Designing a nanobody against a BppU N-terminal domain

A phenylalanine with nonpolar neighbours marks the site considered here, a surface of strands and loops on a BppU N-terminal domain-containing protein. The binder is a nanobody. All structures and effects on binding are a model's educated guesses, and none has been measured.

Target sequence: MAFFIKQNDTSPSLQATLKDGEGSAVDLTGASLRFHMREVGNNTAKVDDAATISDAVNGVVYYNWSAGDTDTIGSFEAEFEVTYVGGEIESFPNNRFIEVEITDDIA

Starting nanobody: QVQLQESGGGLVQAGGSLRLSCAVSGSIFKDSTMDWYRQAPGKQRELVASLYILGDTNYADSVKGRFTITRDNAKNTVYLQMNSLKPEDTAVYYCHASRRELTGGAEEYQYWGQGTQVTVSS

A model of the two together, with the target as the first chain:
Amino acid sequence: MAFFIKQNDTSPSLQATLKDGEGSAVDLTGASLRFHMREVGNNTAKVDDAATISDAVNGVVYYNWSAGDTDTIGSFEAEFEVTYVGGEIESFPNNRFIEVEITDDIA
Amino acid sequence: QVQLQESGGGLVQAGGSLRLSCAVSGSIFKDSTMDWYRQAPGKQRELVASLYILGDTNYADSVKGRFTITRDNAKNTVYLQMNSLKPEDTAVYYCHASRRELTGGAEEYQYWGQGTQVTVSS
Repeated sequence: MAFFIKQNDTSPSLQATLKDGEGSAVDLTGASLRFHMREVGNNTAKVDDAATISDAVNGVVYYNWSAGDTDTIGSFEAEFEVTYVGGEIESFPNNRFIEVEITDDIA
Repeated sequence: QVQLQESGGGLVQAGGSLRLSCAVSGSIFKDSTMDWYRQAPGKQRELVASLYILGDTNYADSVKGRFTITRDNAKNTVYLQMNSLKPEDTAVYYCHASRRELTGGAEEYQYWGQGTQVTVSS
């Protein structure tokens, strides 16, 4: 369930497929995408940055970690935010969060 | 319907090489993390190698420098090249795929192959 990454690693990227409530892939053609992540219990984002649409028609997306994004061990919550061509905004997941665990780097 | 089918296992002398293949049917290949796991008799199944959709890889310490995971997107196939094999590499090797889907929550789906036996004799 959780995405795991070692402290200070920038690989692997966090990847996902965005689906609608009926399980069909969301068509992201022409859309823009942001990634938000915050520590659990905190209302200030640790990460708020552009994310990448890998396969727009099939809803495949990823976030490439920047330097500093993973420098703090802990439990985090994340989401993707889509802005569609028509201006509509939708968060994925829309009821919960992606769980992210940044863990200790042992050599 | 998703199926993962391993091949390329067998008996090999220590110091030798094998290449395992995993053919993936269905539409999941391009958006899944592809992994190899292994399970020796009496041991727990362990992760050997991972290949992410952007090409990043990760390896268990015990195989770093000896094993290489790659993919051929045209054939929907992932490979494990195993060099400098040791008796302790003897195990059933499993192909594994996972993908994350985001809807109301975050869901992770996993798919397993049936396994292929690798036996390394001294």

Numbering runs sequentially along each chain, without an antibody scheme. Swaps are always in the binder, and three-letter names such as that phenylalanine, Phe80, denote target residues unless marked otherwise. Each design is built from and compared with the best so far, called the reference.

What follows from swapping aspartate 31 to glutamine in CDR1, with arginine 100 to lysine and leucine 102 to aspartate in CDR3? The design is predicted to bind worse, and it has no reliable pose. In the reference, aspartate 31 hydrogen bonds to Thr17 and arginine 100 lies against Phe3 and Ala16. Leucine 102 nestles among Ala16, Leu18, Phe80, Phe92, Pro93 and Ile98. Burying a charge in that oily pocket is the likeliest problem.

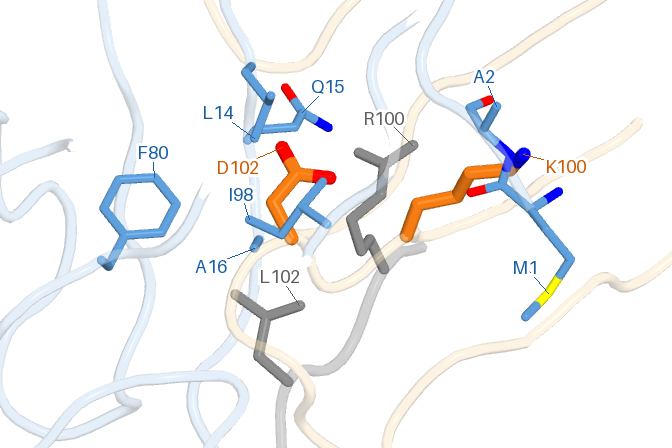
Leucine 102 to aspartate and arginine 100 to lysine, laid onto the reference pose near Ala16, Phe80 and Ile98, with old side chains gray, new ones orange and target residues blue. Throughout, dashed lines are the polar contacts of just the one model drawn; the text goes by what most predictions agree on, which may be fewer bonds.

How about isoleucine 53 to arginine in CDR2, with arginine 100 to glutamine and glycine 105 to alanine? Predicted affinity decreases, and the placement becomes uncertain. Isoleucine 53 rests on Gln15, arginine 100 bonds to that residue's backbone, and glycine 105 grazes Pro93 and Arg96. Disturbing both partners of Gln15 may be costly.

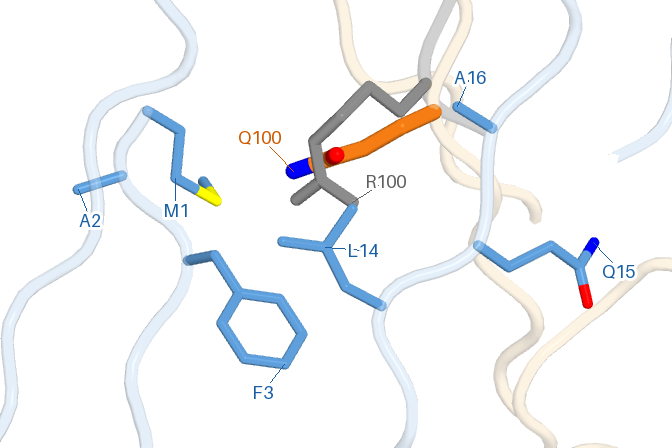
Arginine 100 to glutamine, beside Phe3, Gln15 and Ala16.

What happens with arginine 100 to isoleucine, threonine 103 to glycine and glycine 104 to arginine? The predicted effect is positive, and this becomes the reference. Isoleucine touches Met1 and Ala16 and keeps the backbone bond to Thr17, plausibly because a branched side chain suits strand pairing. Position 103 gives up contact with Lys19 but still bonds to Asn94, while the backbone at 104 adds Asn94 to its partners Asn95 and Arg96. The credit cannot be divided.

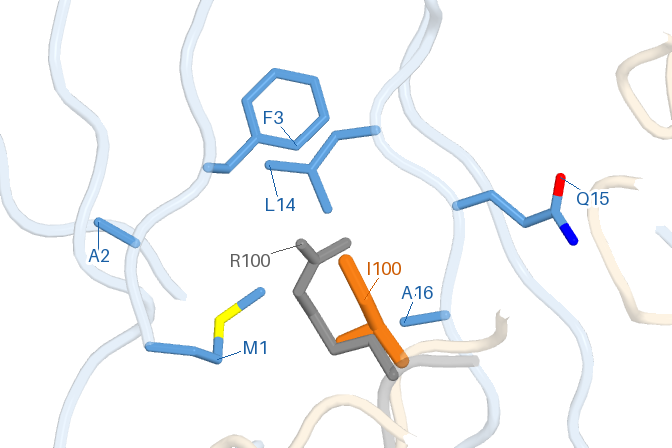
Arginine 100 to isoleucine, near Met1, Phe3 and Ala16.

Suppose the swaps are aspartate 56 to glycine in CDR2, isoleucine 100 to phenylalanine and arginine 104 to glycine? This design is predicted to bind much worse and cannot be placed reliably. Glycine cannot supply aspartate's hydrogen bond to Ser11, and a ring may crowd Ala16. Glycine 104 is less suspect, since the starting design has it.

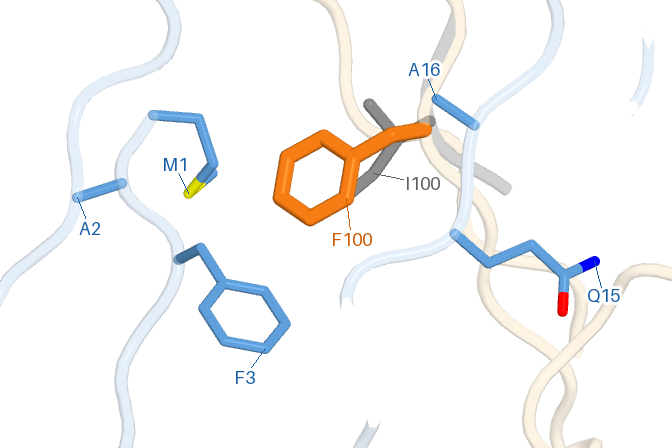
Isoleucine 100 to phenylalanine, near Met1 and Ala16.

And isoleucine 100 to tyrosine with glycine 103 to threonine? Predicted affinity drops sharply, leaving no dependable pose. Threonine 103 preserves the Asn94 backbone bond in the starting design, so suspicion again falls on a rigid ring beside Met1 and Ala16.

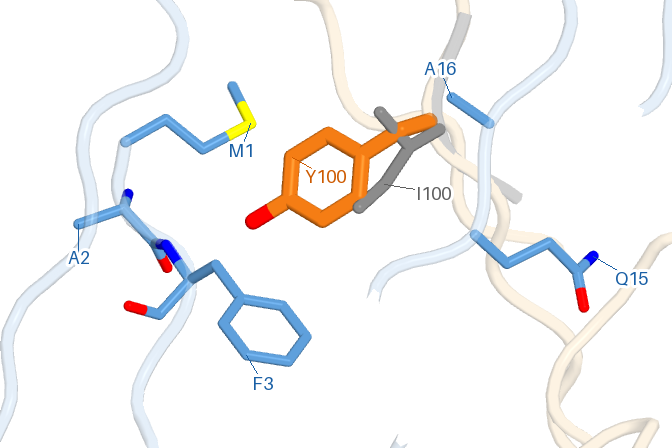
Isoleucine 100 to tyrosine, near Met1 and Ala16.

What of leucine 54 to histidine, isoleucine 100 to arginine and leucine 102 to methionine? Predicted binding is about the same, so the reference stays. Histidine keeps the contact with Tyr62 and adds a hydrogen bond to Ser13. Arginine retains Ala16 but loses Met1, and methionine fills the pocket without reaching Pro93. The binder's Asp56 also releases Ser11, so gains and losses may cancel.

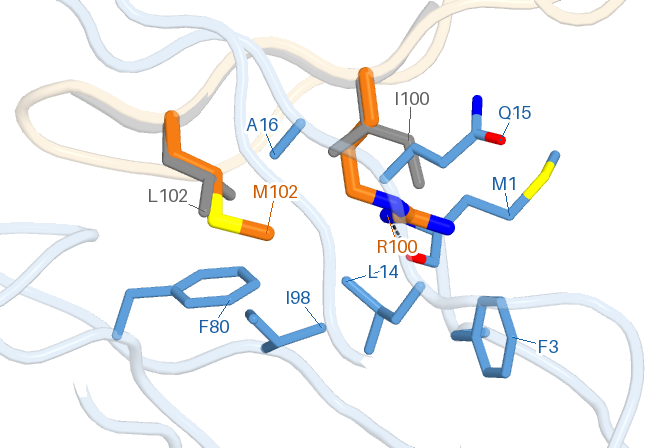
Leucine 102 to methionine and isoleucine 100 to arginine, with Ala16, Phe80 and Ile98.

How do leucine 54 to arginine, leucine 102 to histidine and glycine 105 to arginine fare? The predicted effect is strongly negative, with no trustworthy pose. Leucine 54 loses its nonpolar character beside Tyr62, polar histidine probably suits the Phe80 pocket poorly, and arginine 105 would bring positive charge near Arg96.

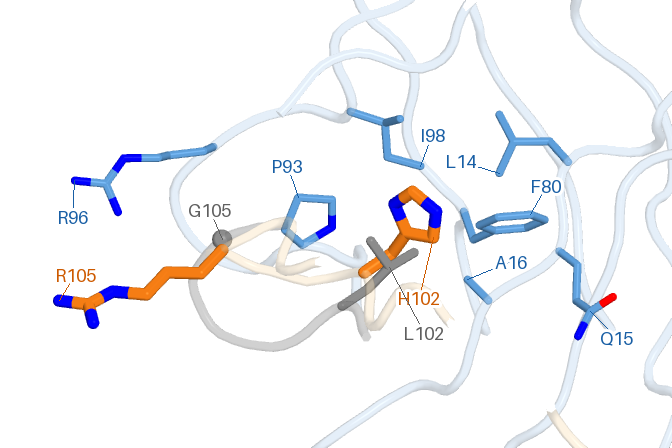
Leucine 102 to histidine and glycine 105 to arginine, laid onto the reference pose near Phe80, Pro93 and Arg96.

What comes of glutamate 101 to histidine, alanine 106 to tryptophan and glutamate 108 to isoleucine, all in CDR3? The design is predicted to bind far worse, and its position is unresolved. The swaps remove a salt bridge to Lys19, put great bulk where alanine meets Ile98, and alter a contact with Met1. Either of the first two could be responsible.

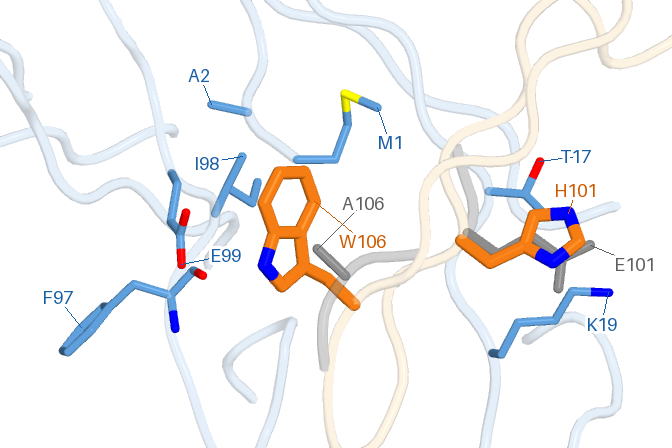
Alanine 106 to tryptophan and glutamate 101 to histidine, near Ile98 and Lys19.

What about isoleucine 53 to threonine, alanine 106 to proline and glutamate 108 to phenylalanine? Predicted affinity increases, and all three carry forward. Threonine adds a hydrogen bond to Gln15 while still leaning on it. Proline trades Ile98 for Pro93, Arg96 and Phe97, and may stiffen the loop. Phenylalanine covers Ala2 as well as Met1. These gains apparently outweigh lost bonds to Thr17 from position 31 and to Arg96 from position 104.

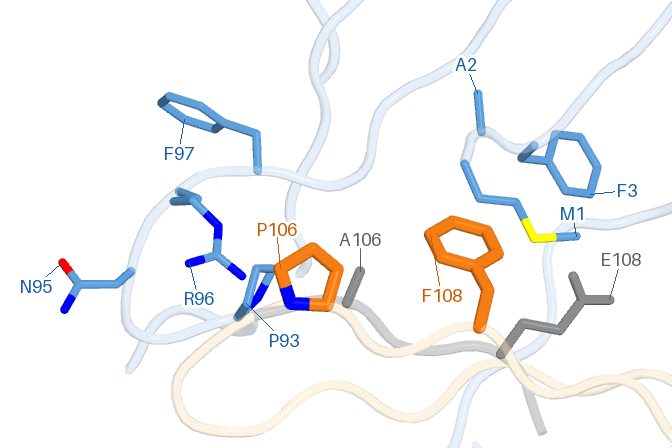
Alanine 106 to proline and glutamate 108 to phenylalanine, with Met1, Ala2, Pro93 and Phe97.

Where do aspartate 56 to arginine, glycine 103 to aspartate and proline 106 to lysine lead? Predicted binding is much worse, without a credible pose. The charge reverses at Ser11's partner, a side chain appears where glycine bonds to Asn94, and flexible, positive lysine replaces proline beside Arg96. Each could plausibly hurt.

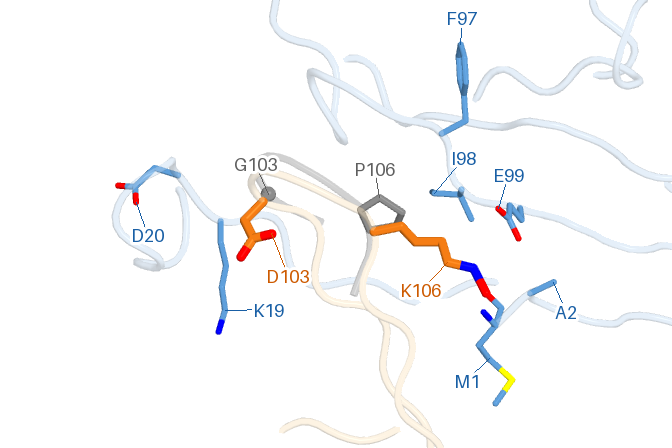
Proline 106 to lysine and glycine 103 to aspartate, near Phe97, Lys19 and Asp20.

What is the effect of glutamate 101 to serine, glycine 103 to leucine and phenylalanine 108 to leucine? Predicted affinity falls steeply, and no placement is convincing. Serine cannot form the salt bridge with Lys19, leucine 108 offers Met1 and Ala2 less surface, and leucine 103 may restrict the backbone that meets Asn94.

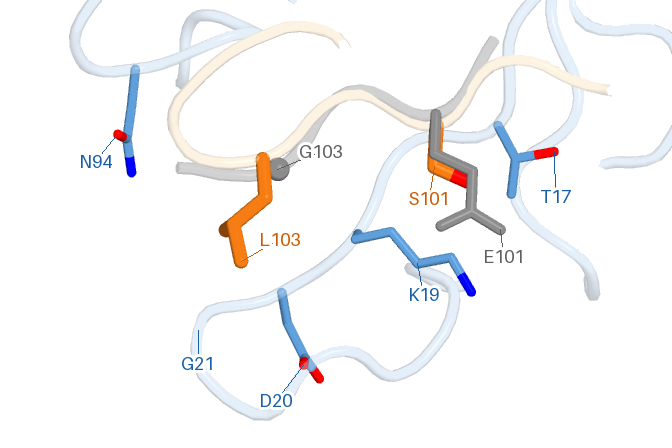
Glycine 103 to leucine and glutamate 101 to serine, near Lys19 and Asn94.

How does CDR2 respond to leucine 54 to alanine and asparagine 58 to glutamate? The design is predicted to bind better and becomes the reference. Position 54 leaves Tyr62 and only brushes the target's Ser54. Asparagine 58 has no steady partner, whereas the longer glutamate hydrogen bonds to Ser11 and to Ser13, including its backbone. The binder seems to resettle, with its framework Gln44 reaching Lys6 and its Leu47 meeting Pro12, so the benefit may extend beyond glutamate's bonds.

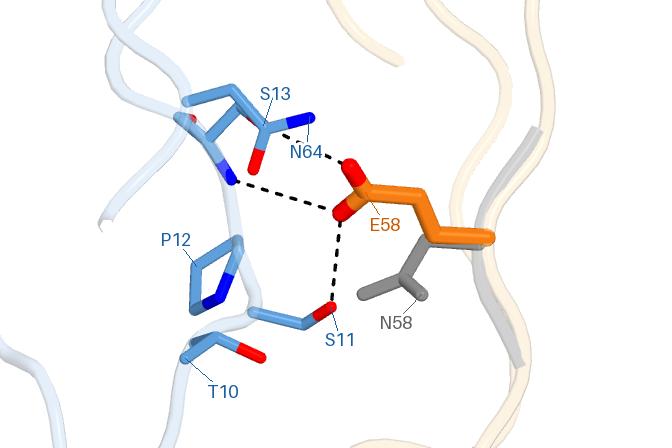
Asparagine 58 to glutamate near Ser11 and Ser13, with the old binder laid onto the new pose.

What if the swaps are alanine 54 to glutamine, glutamate 58 to serine and glycine 103 to leucine? The predicted effect is heavily negative, and the pose is uncertain. Serine is probably too short to span Ser11 and Ser13, while positions 54 and 103 gain bulk near the target's Ser54 and Asn94.

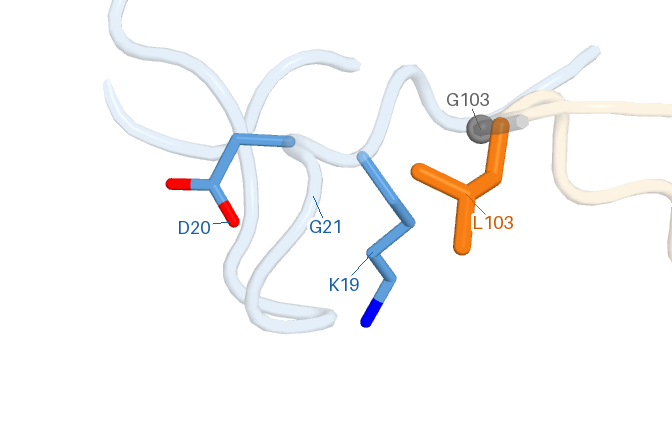
Glycine 103 to leucine, beside Lys19, Asp20 and Gly21.

And glycine 103 to proline, proline 106 to glycine and phenylalanine 108 to arginine? This design is predicted to bind far worse, again lacking a reliable pose. Proline constrains the backbone that bonds to Asn94, glycine has no ring to set against Pro93 and Phe97, and arginine brings charge to the nonpolar patch of Met1, Ala2 and Phe3.

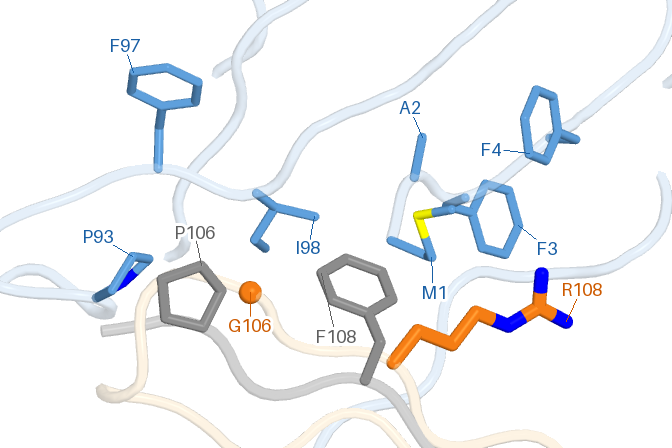
Phenylalanine 108 to arginine and proline 106 to glycine, near Met1, Phe3, Pro93 and Phe97.

What results from threonine 33 to valine in CDR1, tyrosine 52 to phenylalanine and arginine 104 to leucine? Predicted affinity rises, making this the reference. Valine rests against Gln15 where threonine hydrogen bonds. Phenylalanine loses tyrosine's bond to the Ser13 backbone but adds Tyr62 to its contacts with Ser13 and Gln15. Leucine touches Gly21 and keeps the Asn95 backbone bond, though not that to Asn94. Together, the swaps suggest that nonpolar contact can outweigh hydrogen bonds here.

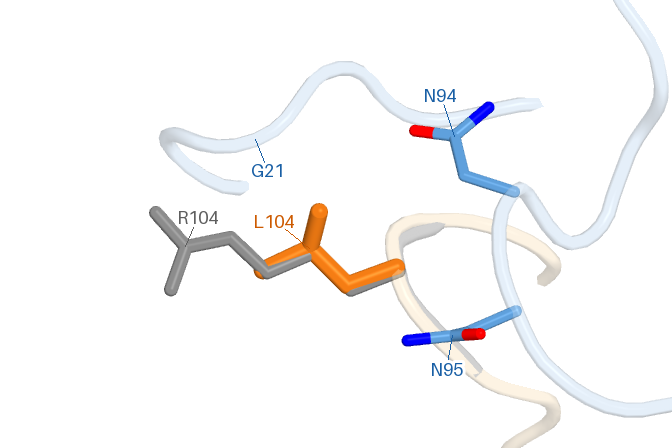
Arginine 104 to leucine, with Gly21, Asn94 and Asn95.

How do serine 50 to histidine, phenylalanine 52 to valine and threonine 53 to valine compare? Predicted binding is much worse. Histidine reaches Pro12 and bonds to the Ser13 backbone, which the binder's Glu58 releases. Valine 52 keeps only Tyr62, and valine 53 lacks the hydroxyl that bonds to Gln15. The new contacts seem poor compensation.

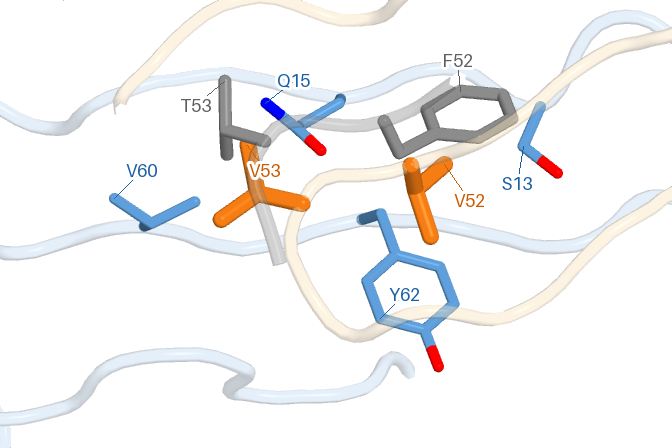
Phenylalanine 52 to valine and threonine 53 to valine, with Ser13, Gln15 and Tyr62.

What about phenylalanine 52 to tyrosine, glutamate 58 to asparagine and glutamate 101 to arginine? Predicted affinity decreases greatly. Tyrosine regains the Ser13 backbone bond but leaves Gln15 and Tyr62, asparagine holds only Ser11, and the framework contacts with Lys6 and Pro12 vanish. Glutamate 101 merely lies against Lys19 in this reference, but arginine there probably repels it.

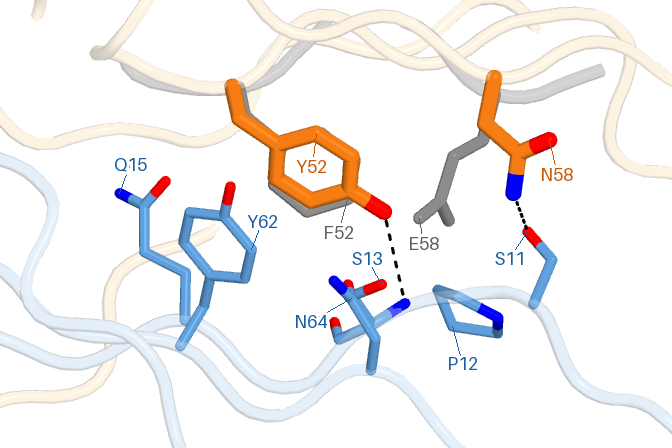
Phenylalanine 52 to tyrosine and glutamate 58 to asparagine, with Ser11, Ser13, Gln15 and Tyr62.

What happens with serine 50 to arginine, phenylalanine 52 to serine and glycine 103 to leucine? The predicted effect is strongly negative. Arginine presses on Pro12, which serine 50 only skims, while serine 52 scarcely reaches Gln15. Leucine keeps the Asn94 bond and gains Lys19, Asp20 and Gly21, so it can fit, and the missing ring at 52 may matter more.

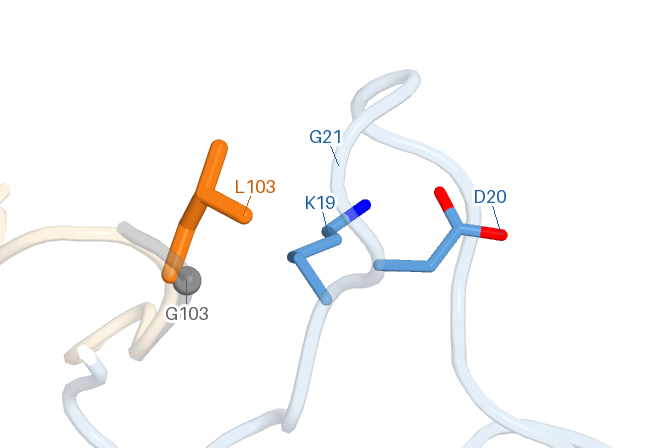
Glycine 103 to leucine, against Lys19, Asp20 and Gly21.

The best design overall is the one that introduces the binder's Val33, Phe52 and Leu104. It has a confidently modelled interface and is predicted to bind far better than the start.

Final nanobody: QVQLQESGGGLVQAGGSLRLSCAVSGSIFKDSVMDWYRQAPGKQRELVASLFTAGDTEYADSVKGRFTITRDNAKNTVYLQMNSLKPEDTAVYYCHASRIELGLGPEFYQYWGQGTQVTVSS

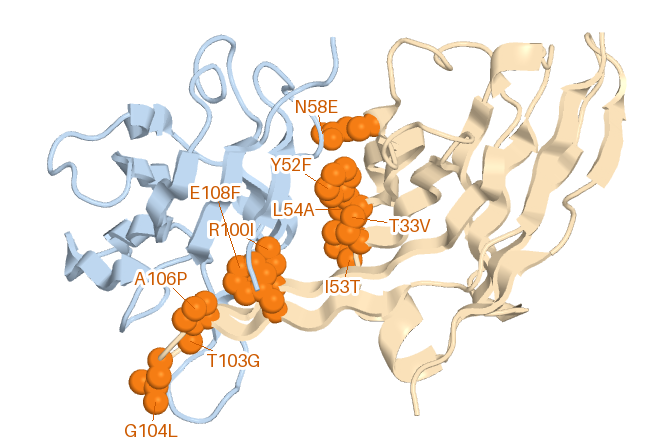
The whole final complex, with the target pale blue, the binder pale orange and side chains that differ from the start as orange spheres.

The predictions favor a CDR3 whose backbone pairs with Thr17, Lys19, Asn94 and Asn95, anchored by leucine or perhaps methionine at 102 in the Phe80 pocket. Around it they favor isoleucine at 100, glutamate at 101, glycine at 103, leucine at 104, proline at 106 and phenylalanine at 108. Near Gln15 they favor valine at 33, phenylalanine at 52 and threonine at 53, with alanine at 54 and glutamate at 58 to reach Ser11 and Ser13. Since swaps always come in groups, each preference is an inference. On that basis, the things to avoid are polar residues at 102, aromatic rings at 100, positive charge facing Lys19 or Arg96, larger residues at 50, and shorter side chains at 52 or 58.